The target is a ribbon-helix-helix domain-containing protein from Aromatoleum.

Target sequence: MCEYFVKADPIQYEQRTRTIRIHGVLTSIRLENMVWDILAEMAEEEHCTTNHLVVSFHDEILAHRGEVPNFASFLRITCMRHLRRKLTAAERALPNEPAPAPQLAPPRIVAVAGRS

Starting binder: NLFSDDELNEVQNFFDNVLDAEEEEDEEEIEKMIEEKLKELEKKGIDVEYVRKMLEIAREKLKNGEPVTIEGENSILIMEQKPGYRTLRIVKKN

This is the structural model for those sequences.
């Protein structure tokens, strides 16, 4: 099980910074490439650009909370929630079979990857 | 003004490249990249001596989570950083 996770393409967890102007403020957001890919997927589903989606999330948080704490963490969690919702929808589209056994968690011990 | 809008974008990209790379722990590679990027800015007519001073201040303060305020003659450049989130703006002085 650890081999599967350690063999992931390093590009997926390499971070990339994208600069977005949010209401006149030049804002740089640093996220893993996989996170950017999932955000792009979400934006495509909403028929907008990734930048537009990110600005929309920023505005919704600001309207709801009055501030935007830890925006990068919010974006990462939102991607995870999006994937979880898609998985649930895919499971419901399968033939009506009994629910499987509890999901297996990957081992928590991870070998240290070499330097890139 | 310290920088035009186009120059501010270039300076932001410079800071993003350098400050993000500091998380890599290869100090020799970082210093090489700094000099290469500064030469690129110089070719675009940007005041690299000023950008270099800004970087020195930012590298110390931003690692400690402190906002960076850099005062010019007619404006103040303000940079803030949180995990994975950096803003840069210029405020005009009256």
């Amino acid at each position: 099980m650890c081999e599967y996770f350690v063999k992931a393409d390093p590009i997926q967890y390499e971070q990339r910074t994208r600069t977005i102007r949010i209401h006149g403020v030049l804002t740089s957001i640093r996220l893993e490439n996989m996170v950017w890919d999932i955000l792009a997927e979400m934006a495509e589903e909403e028929h907008c650009t990734t930048n537009h989606l990110v600005v929309s999330f920023h505005d919704e948080i600001l309207a709801h909370r009055g501030e935007v704490p830890n925006f990068a963490s919010f974006l990462r969690i939102t991607c995870m929630r999006h994937l979880r919702r898609k998985l649930t929808a895919a499971e419901r589209a399968l033939p009506n079979e009994p629910a499987p056994a509890p999901q297996l968690a990957p081992p928590r011990i991870v070998a240290v990857a070499g330097r890139s | 003004n310290l920088f035009s809008d186009d120059e501010l974008n270039e300076v932001q990209n410079f800071f993003d490249n350098v400050l993000d790379a500091e998380e890599e722990e290869d100090e020799e590679e970082i210093e090489k990249m700094i000099e290469e990027k500064l030469k690129e800015l110089e070719k675009k007519g940007i005041d690299v001596e000023y950008v270099r001073k800004m970087l020195e201040i930012a590298r110390e303060k931003l690692k400690n989570g402190e906002p960076v305020t850099i005062e010019g003659e007619n404006s103040i450049l303000i940079m803030e950083q949180k995990p994975g989130y950096r803003t840069l703006r210029i405020v005009k002085k009256n």

All structures and outcomes here are predicted by a model, and real binding may differ.

The first variant is E23S+P83V. Binder E23, on the first helix, has no steady target contact, and the loop residue P83 only grazes target N70 and A72. By the score it is inferior to the start, which remains the baseline. The model cannot place it with confidence. Proline may help shape the loop leading into the binder's third strand, though E23S could equally be responsible.

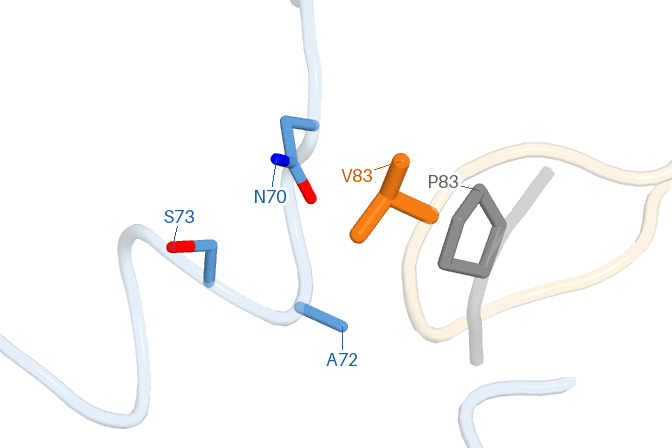
P83V near target N70, A72 and S73, with the variant laid onto the earlier pose; the old side chain is gray, the new one orange and the target blue. These views use one predicted model apiece and draw its polar contacts as dashes; the text goes by what most predictions agree on, which may be fewer bonds.

M33L+T87Q changes a second-helix methionine with no lasting target contact and a third-strand threonine resting on target V25 and T27. This variant scores as superior and becomes the baseline. Q87 keeps both contacts and adds a hydrogen bond to T27, while binder N9 leaves target L26. Glutamine's longer reach plausibly helps, although L33, still off the interface, is not tested separately.

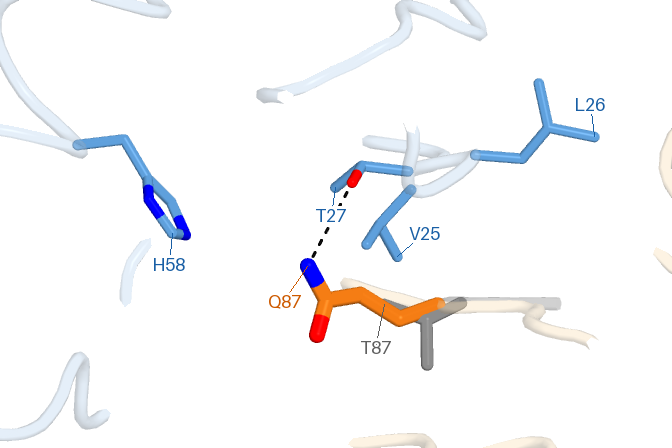
T87Q beside target V25, L26, T27 and H58.

In Q12G+R86E+R89Q, the helical Q12 being replaced lies against target L26 and hydrogen-bonds to S28. On the third strand, binder R86 pairs its backbone with target S28, and R89 rests on V25. The result is far inferior by the score, with no trustworthy pose. Glycine may loosen the helix, and losing both arginines makes an acidic binder more acidic still.

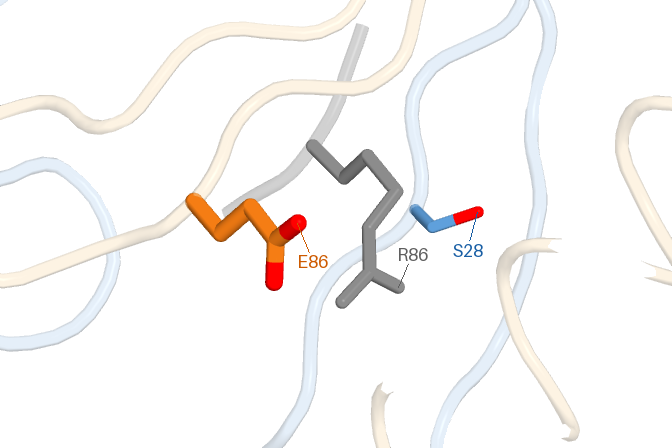
R86E by target S28, with the variant laid onto the earlier pose.

Q12F+D16I puts hydrophobic side chains at Q12 and at D16, which contacts target T17 and hydrogen-bonds to T19 and S28. The score rates it far inferior. F12 touches target L26 and I16 touches T19 and L26, but neither side chain can hydrogen-bond. Binder D20 takes over T19 and S28, giving up its bond to T17 and its packing on R30. These target hydroxyls probably prefer polar partners at the original positions.

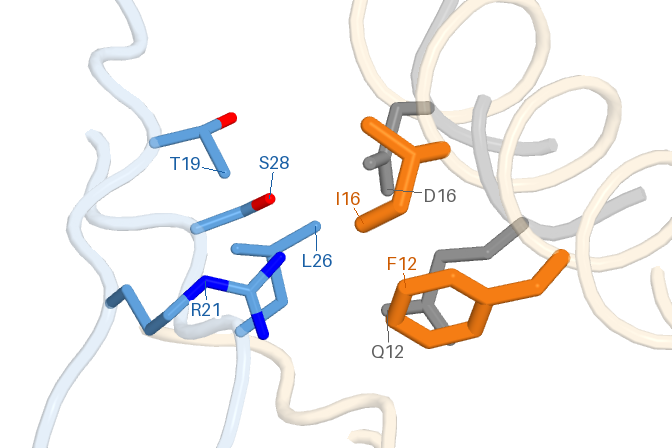
D16I and Q12F near target T19, R21, L26 and S28, with the old binder laid onto the new pose.

N13D+Q87T alters a helical asparagine that just brushes target T19 and undoes the glutamine bonded to target T27. It comes out inferior by the score. D13 makes no steady contact, and T87 packs on V25 and T27 without the hydrogen bond. That again suggests value in Q87, with the added charge at 13 as a confounder.

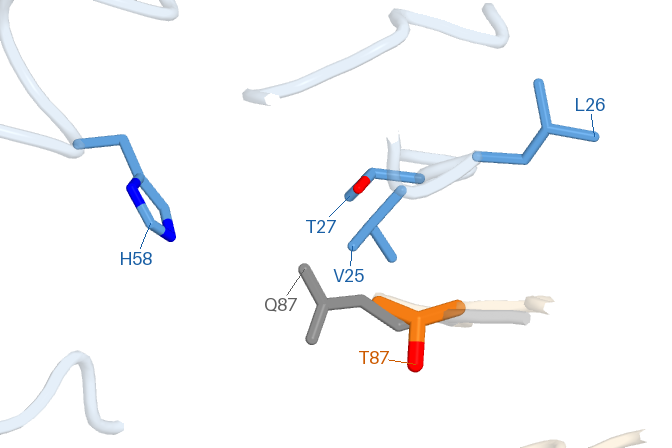
Q87T beside target V25, L26, T27 and H58.

D16N+D20V+E23D reworks one face of the first helix. Binder D16 bonds to target T19 and S28, D20 bonds to T17 and forms a salt bridge with R30, and E23 has no stable partner. The combination is superior by the score, and all three swaps carry forward.

N16 preserves both hydrogen bonds and packs on target L26, V20 rests on T17, and D23 hydrogen-bonds to T17 and, through a backbone contact, R30. Binder E24 gains a bond to the T17 backbone but loses its salt bridge with R30, and Q12 releases S28. The wider polar network may outweigh the lost ion pairs, though no single swap can be credited.

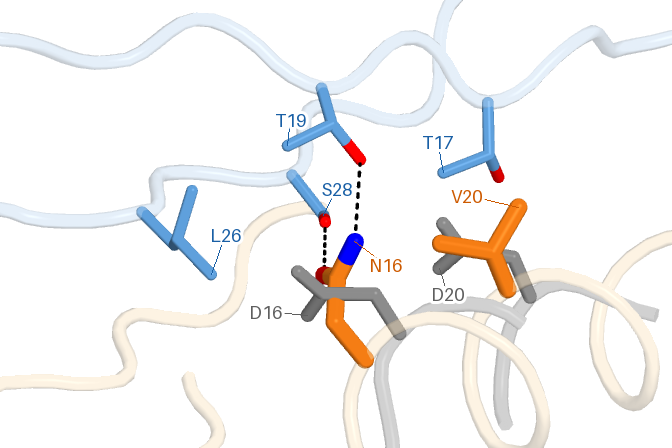
D16N and D20V near target T17, T19, L26 and S28, with the old binder laid onto the new pose.

Q12Y+N13W brings aromatic rings to the helix, where Q12 leans on target L26 and N13 skims R21 and L26. By the score, this is inferior. Both rings pack on L26, but binder G84 loses its backbone bond with target R30. The bulk may shift the binder enough to fray that end of the strand pairing.

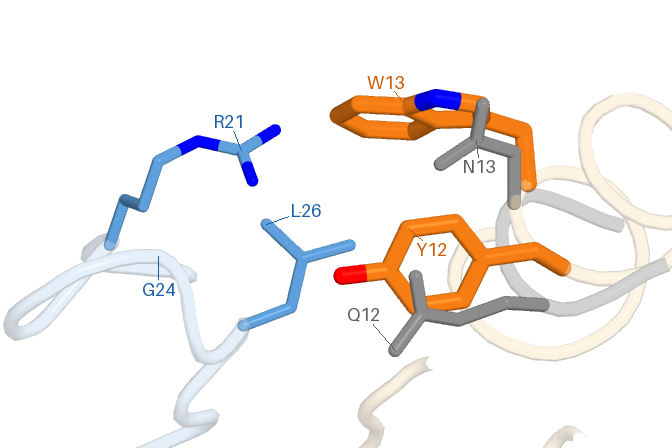
Q12Y and N13W near target R21, G24 and L26.

Next is F15I+E24N, both on the first helix. F15 has no regular target contact, while E24 lies against target R16 and bonds to the T17 backbone. The pair proves superior by the score and joins the baseline. N24 retains those contacts and also packs on T17, so a shorter, neutral amide may fit more snugly. I15 stays off the interface but could contribute through the fold.

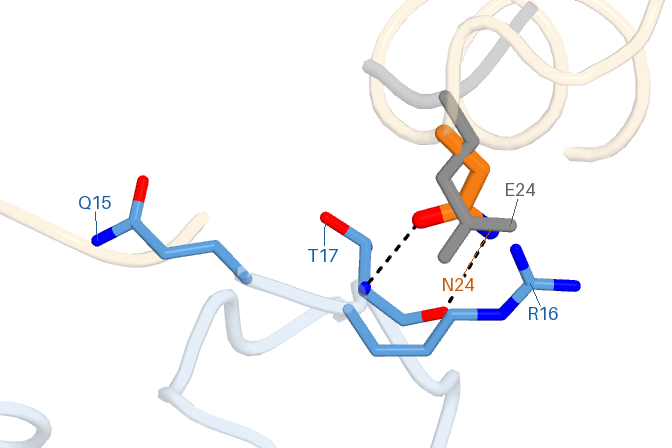
E24N beside target Q15, R16 and T17.

V20D+R52K+Q87V replaces the valine on target T17, a third-helix arginine without steady target contact, and the glutamine on target V25 and T27. Its score is far inferior, and its placement is uncertain. Valine cannot supply the side-chain bond to T27. Aspartate at 20 was tolerated originally, but might now repel the binder's D23.

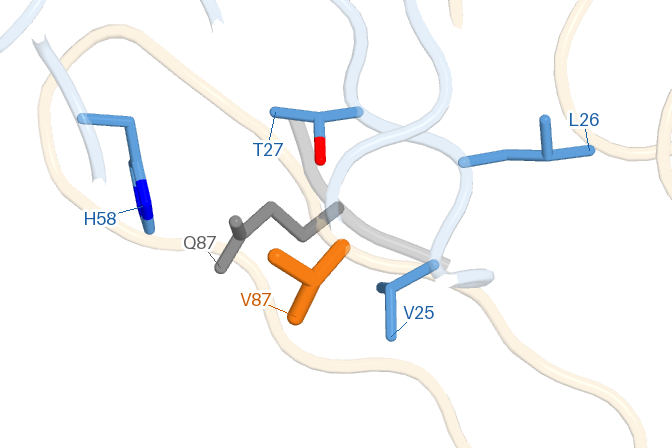
Q87V beside target V25, L26, T27 and H58.

N17D+E25K changes a helix residue and a loop residue, neither in steady contact with the target. The score is essentially unchanged, and the baseline stays. D17 finds no partner, and K25 sits near the similarly charged target R30. That repulsion seems mild, perhaps because a loop lysine can move aside.

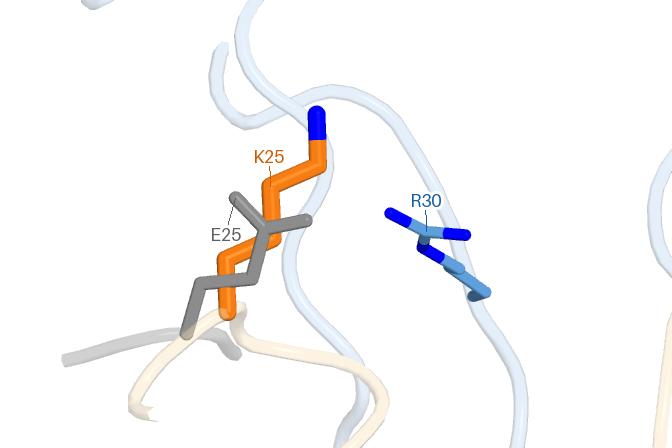
E25K near target R30.

With N16Y+R89Q, the binder exchanges the amide that bonds to target T19 and S28 and the arginine lying on V25. The variant is far inferior by the score and has no reliable pose. Tyrosine is probably too large to reproduce asparagine's close hydrogen bonds, but R89Q also appeared in an earlier large drop.

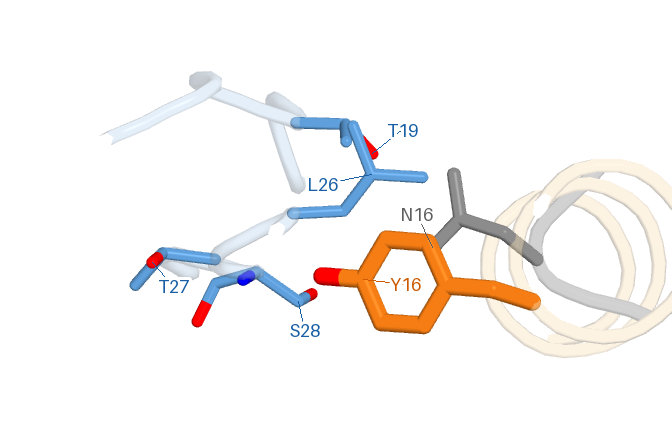
N16Y beside target T19, L26, T27 and S28.

Y85H+R86E acts on the third strand. Y85 packs against target T27, I29 and F71 and bonds to the V68 backbone, while R86 both pairs with and packs on S28. The score puts this far below the baseline, and the model finds no convincing arrangement. Histidine offers less hydrophobic surface and reach, and glutamate reverses the neighboring charge, so either could unsettle the strand.

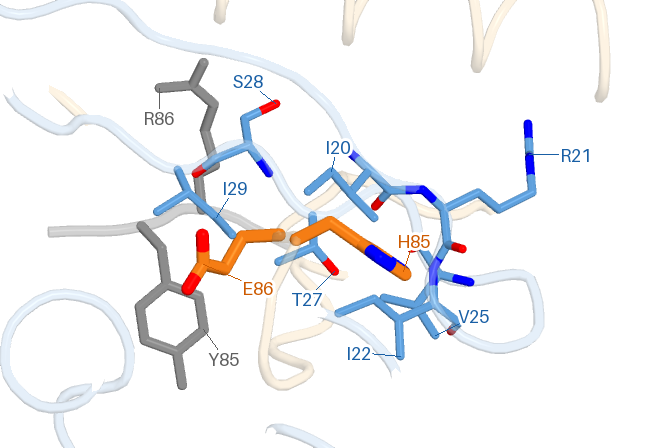
Y85H and R86E among target residues including V25, T27, S28 and I29, with the variant laid onto the earlier pose.

I30T+E80K changes the binder's second helix and second strand, at positions without steady target contact. Judged by the score it is superior, and both swaps are kept. Neither new residue engages the target, yet binder N24 gains a hydrogen bond to target R30. Y85 now packs on and bonds to target H58, leaving I29 and V68, and binder V20 leaves T17. The effect is presumably indirect, and the contacts do not reveal its cause.

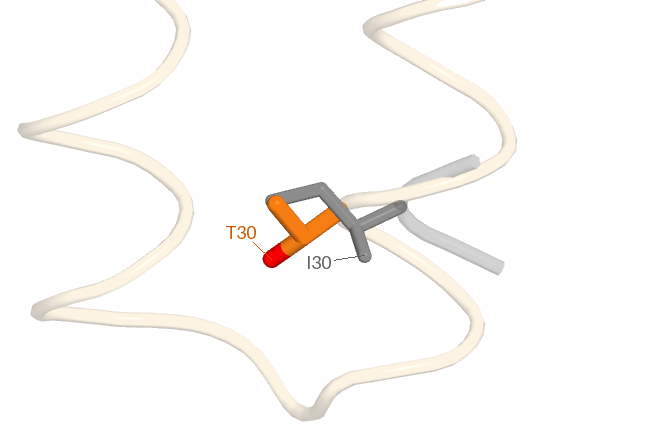
I30T, with no target residue close enough to be drawn.

G84V+R89H replaces the loop glycine whose backbone bonds to target R30, along with the arginine on target V25. A far inferior score follows, without a dependable pose. Glycine can adopt backbone angles that branched valine cannot, which may matter at the entrance to the strand, though the loss of R89 is another candidate.

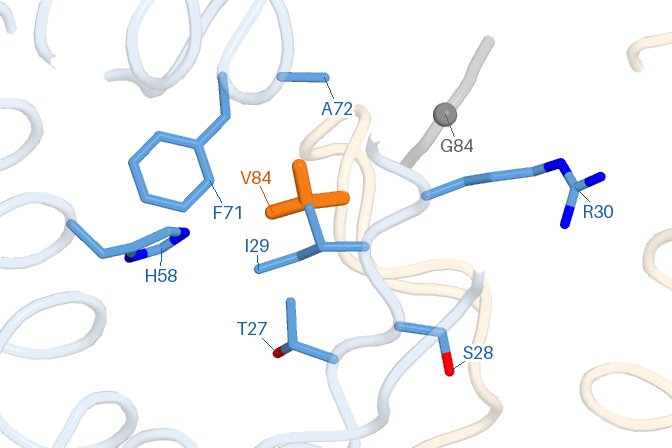
G84V near target S28, I29, R30, H58 and F71, with the variant laid onto the earlier pose.

K82R+R86Q+R89L changes a second-strand lysine that lightly touches target V68 and the arginines on target S28 and V25. This is far inferior by the score. R82 has no steady contact, Q86 keeps only the backbone pairing, and L89 still packs on V25. Binder D23 gains a salt bridge with target R30, but the N24 bond to R30 and the Y85 contacts with H58 disappear. Backbone pairing alone seems insufficient, and the arginines' length or charge may matter.

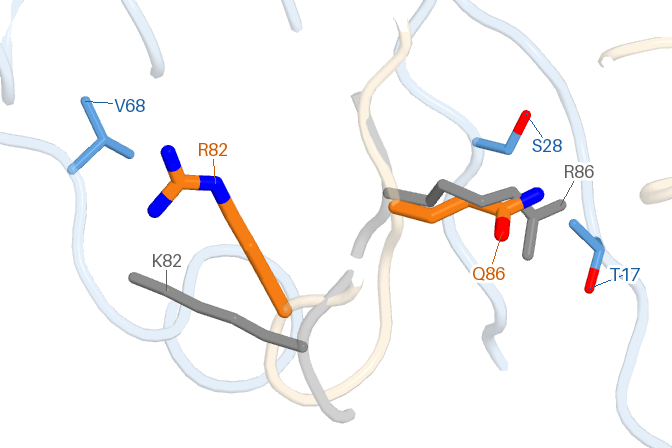
R86Q and K82R near target T17, S28 and V68.

R86G+L88F alters the two strand residues whose backbones pair with target S28 and L26. The variant rates as far inferior, and the model cannot settle on a placement. Glycine is a poor strand former and removes the packing on S28, while phenylalanine may crowd its surroundings.

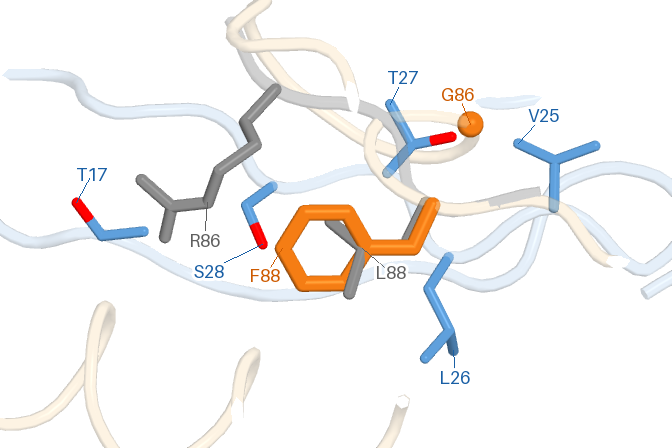
R86G and L88F near target T17, V25, L26, T27 and S28, with the variant laid onto the earlier pose.

Q12E+N24W+R89V replaces the glutamine on target L26, the asparagine bonded to target R16, T17 and R30, and the arginine on V25. By the score it is far inferior. E12 gains a salt bridge with target R21 and V89 still touches V25, but W24 merely packs on R16, and binder Y85 leaves H58. Losing the asparagine's hydrogen bonds likely costs more than the ion pair returns, and R89V may add to the loss.

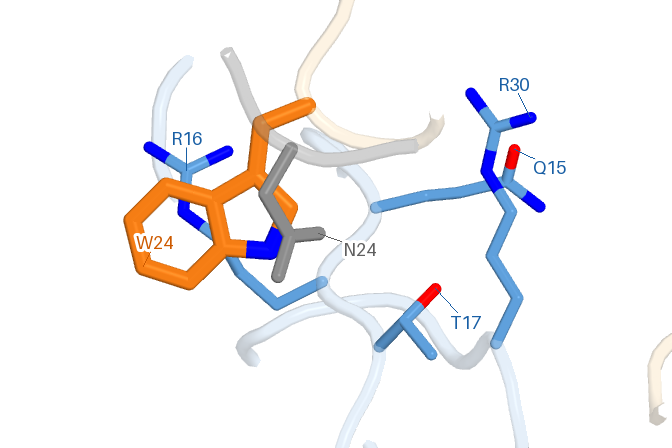
N24W beside target Q15, R16, T17 and R30.

Q12H+N24G again changes the L26 contact and the asparagine's network, this time retaining binder R89. It scores as far inferior, with an unresolved pose. Glycine removes the amide and may weaken the helix end, consistent with an important role for N24, although H12 could share the responsibility.

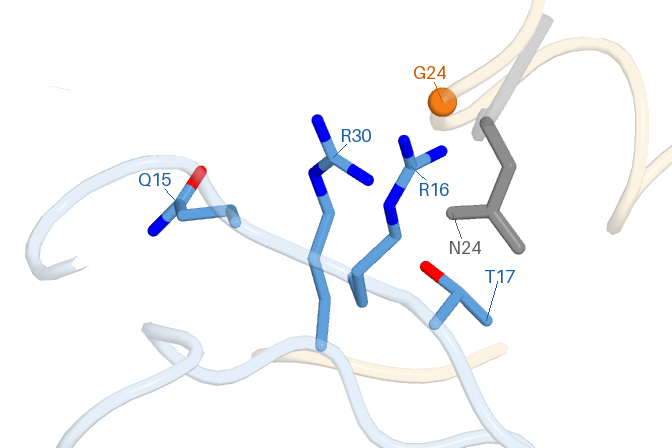
N24G near target Q15, R16, T17 and R30, with the variant laid onto the earlier pose.

The best design overall is F15I+D16N+D20V+E23D+E24N+I30T+M33L+E80K+T87Q. It is far superior to the start by the score, and its interface is predicted with confidence.

Final binder: NLFSDDELNEVQNFINNVLVAEDNEDEEETEKLIEEKLKELEKKGIDVEYVRKMLEIAREKLKNGEPVTIEGENSILIMKQKPGYRQLRIVKKN

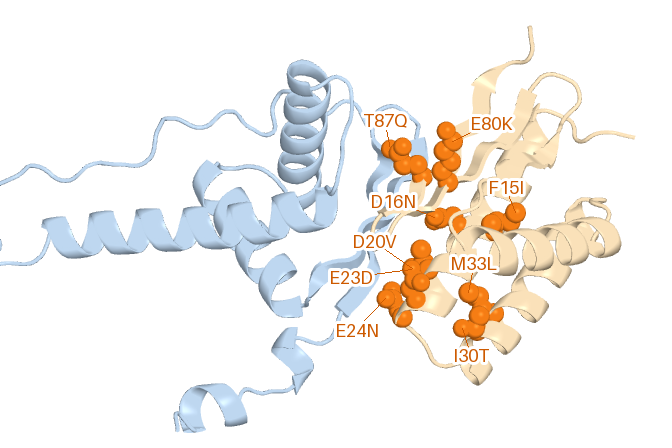
The whole final complex, with the target pale blue, the binder pale orange and the side chains that differ from the start as orange spheres.

The predictions favor a binder that pairs a strand with the target's own, joining the backbones of binder G84, R86 and L88 to target R30, S28 and L26. Along that strand they favor a large aromatic with a hydroxyl at 85, for target T27, H58 and F71, and a long amide at 87, for V25 and T27. Arginines at 86 and 89 look worth keeping, since every variant lacking either is far inferior, though always alongside other swaps.

On the helix, the predictions favor modest polar side chains: Q12 against target L26, N16 bonding to T19 and S28, D23 to T17 and R30, and N24 to R16, T17 and R30. They argue against large rings or purely hydrophobic residues at these hydrogen-bonding sites, against new glycines in the helix or strand, and against trading several well-placed hydrogen bonds for one salt bridge.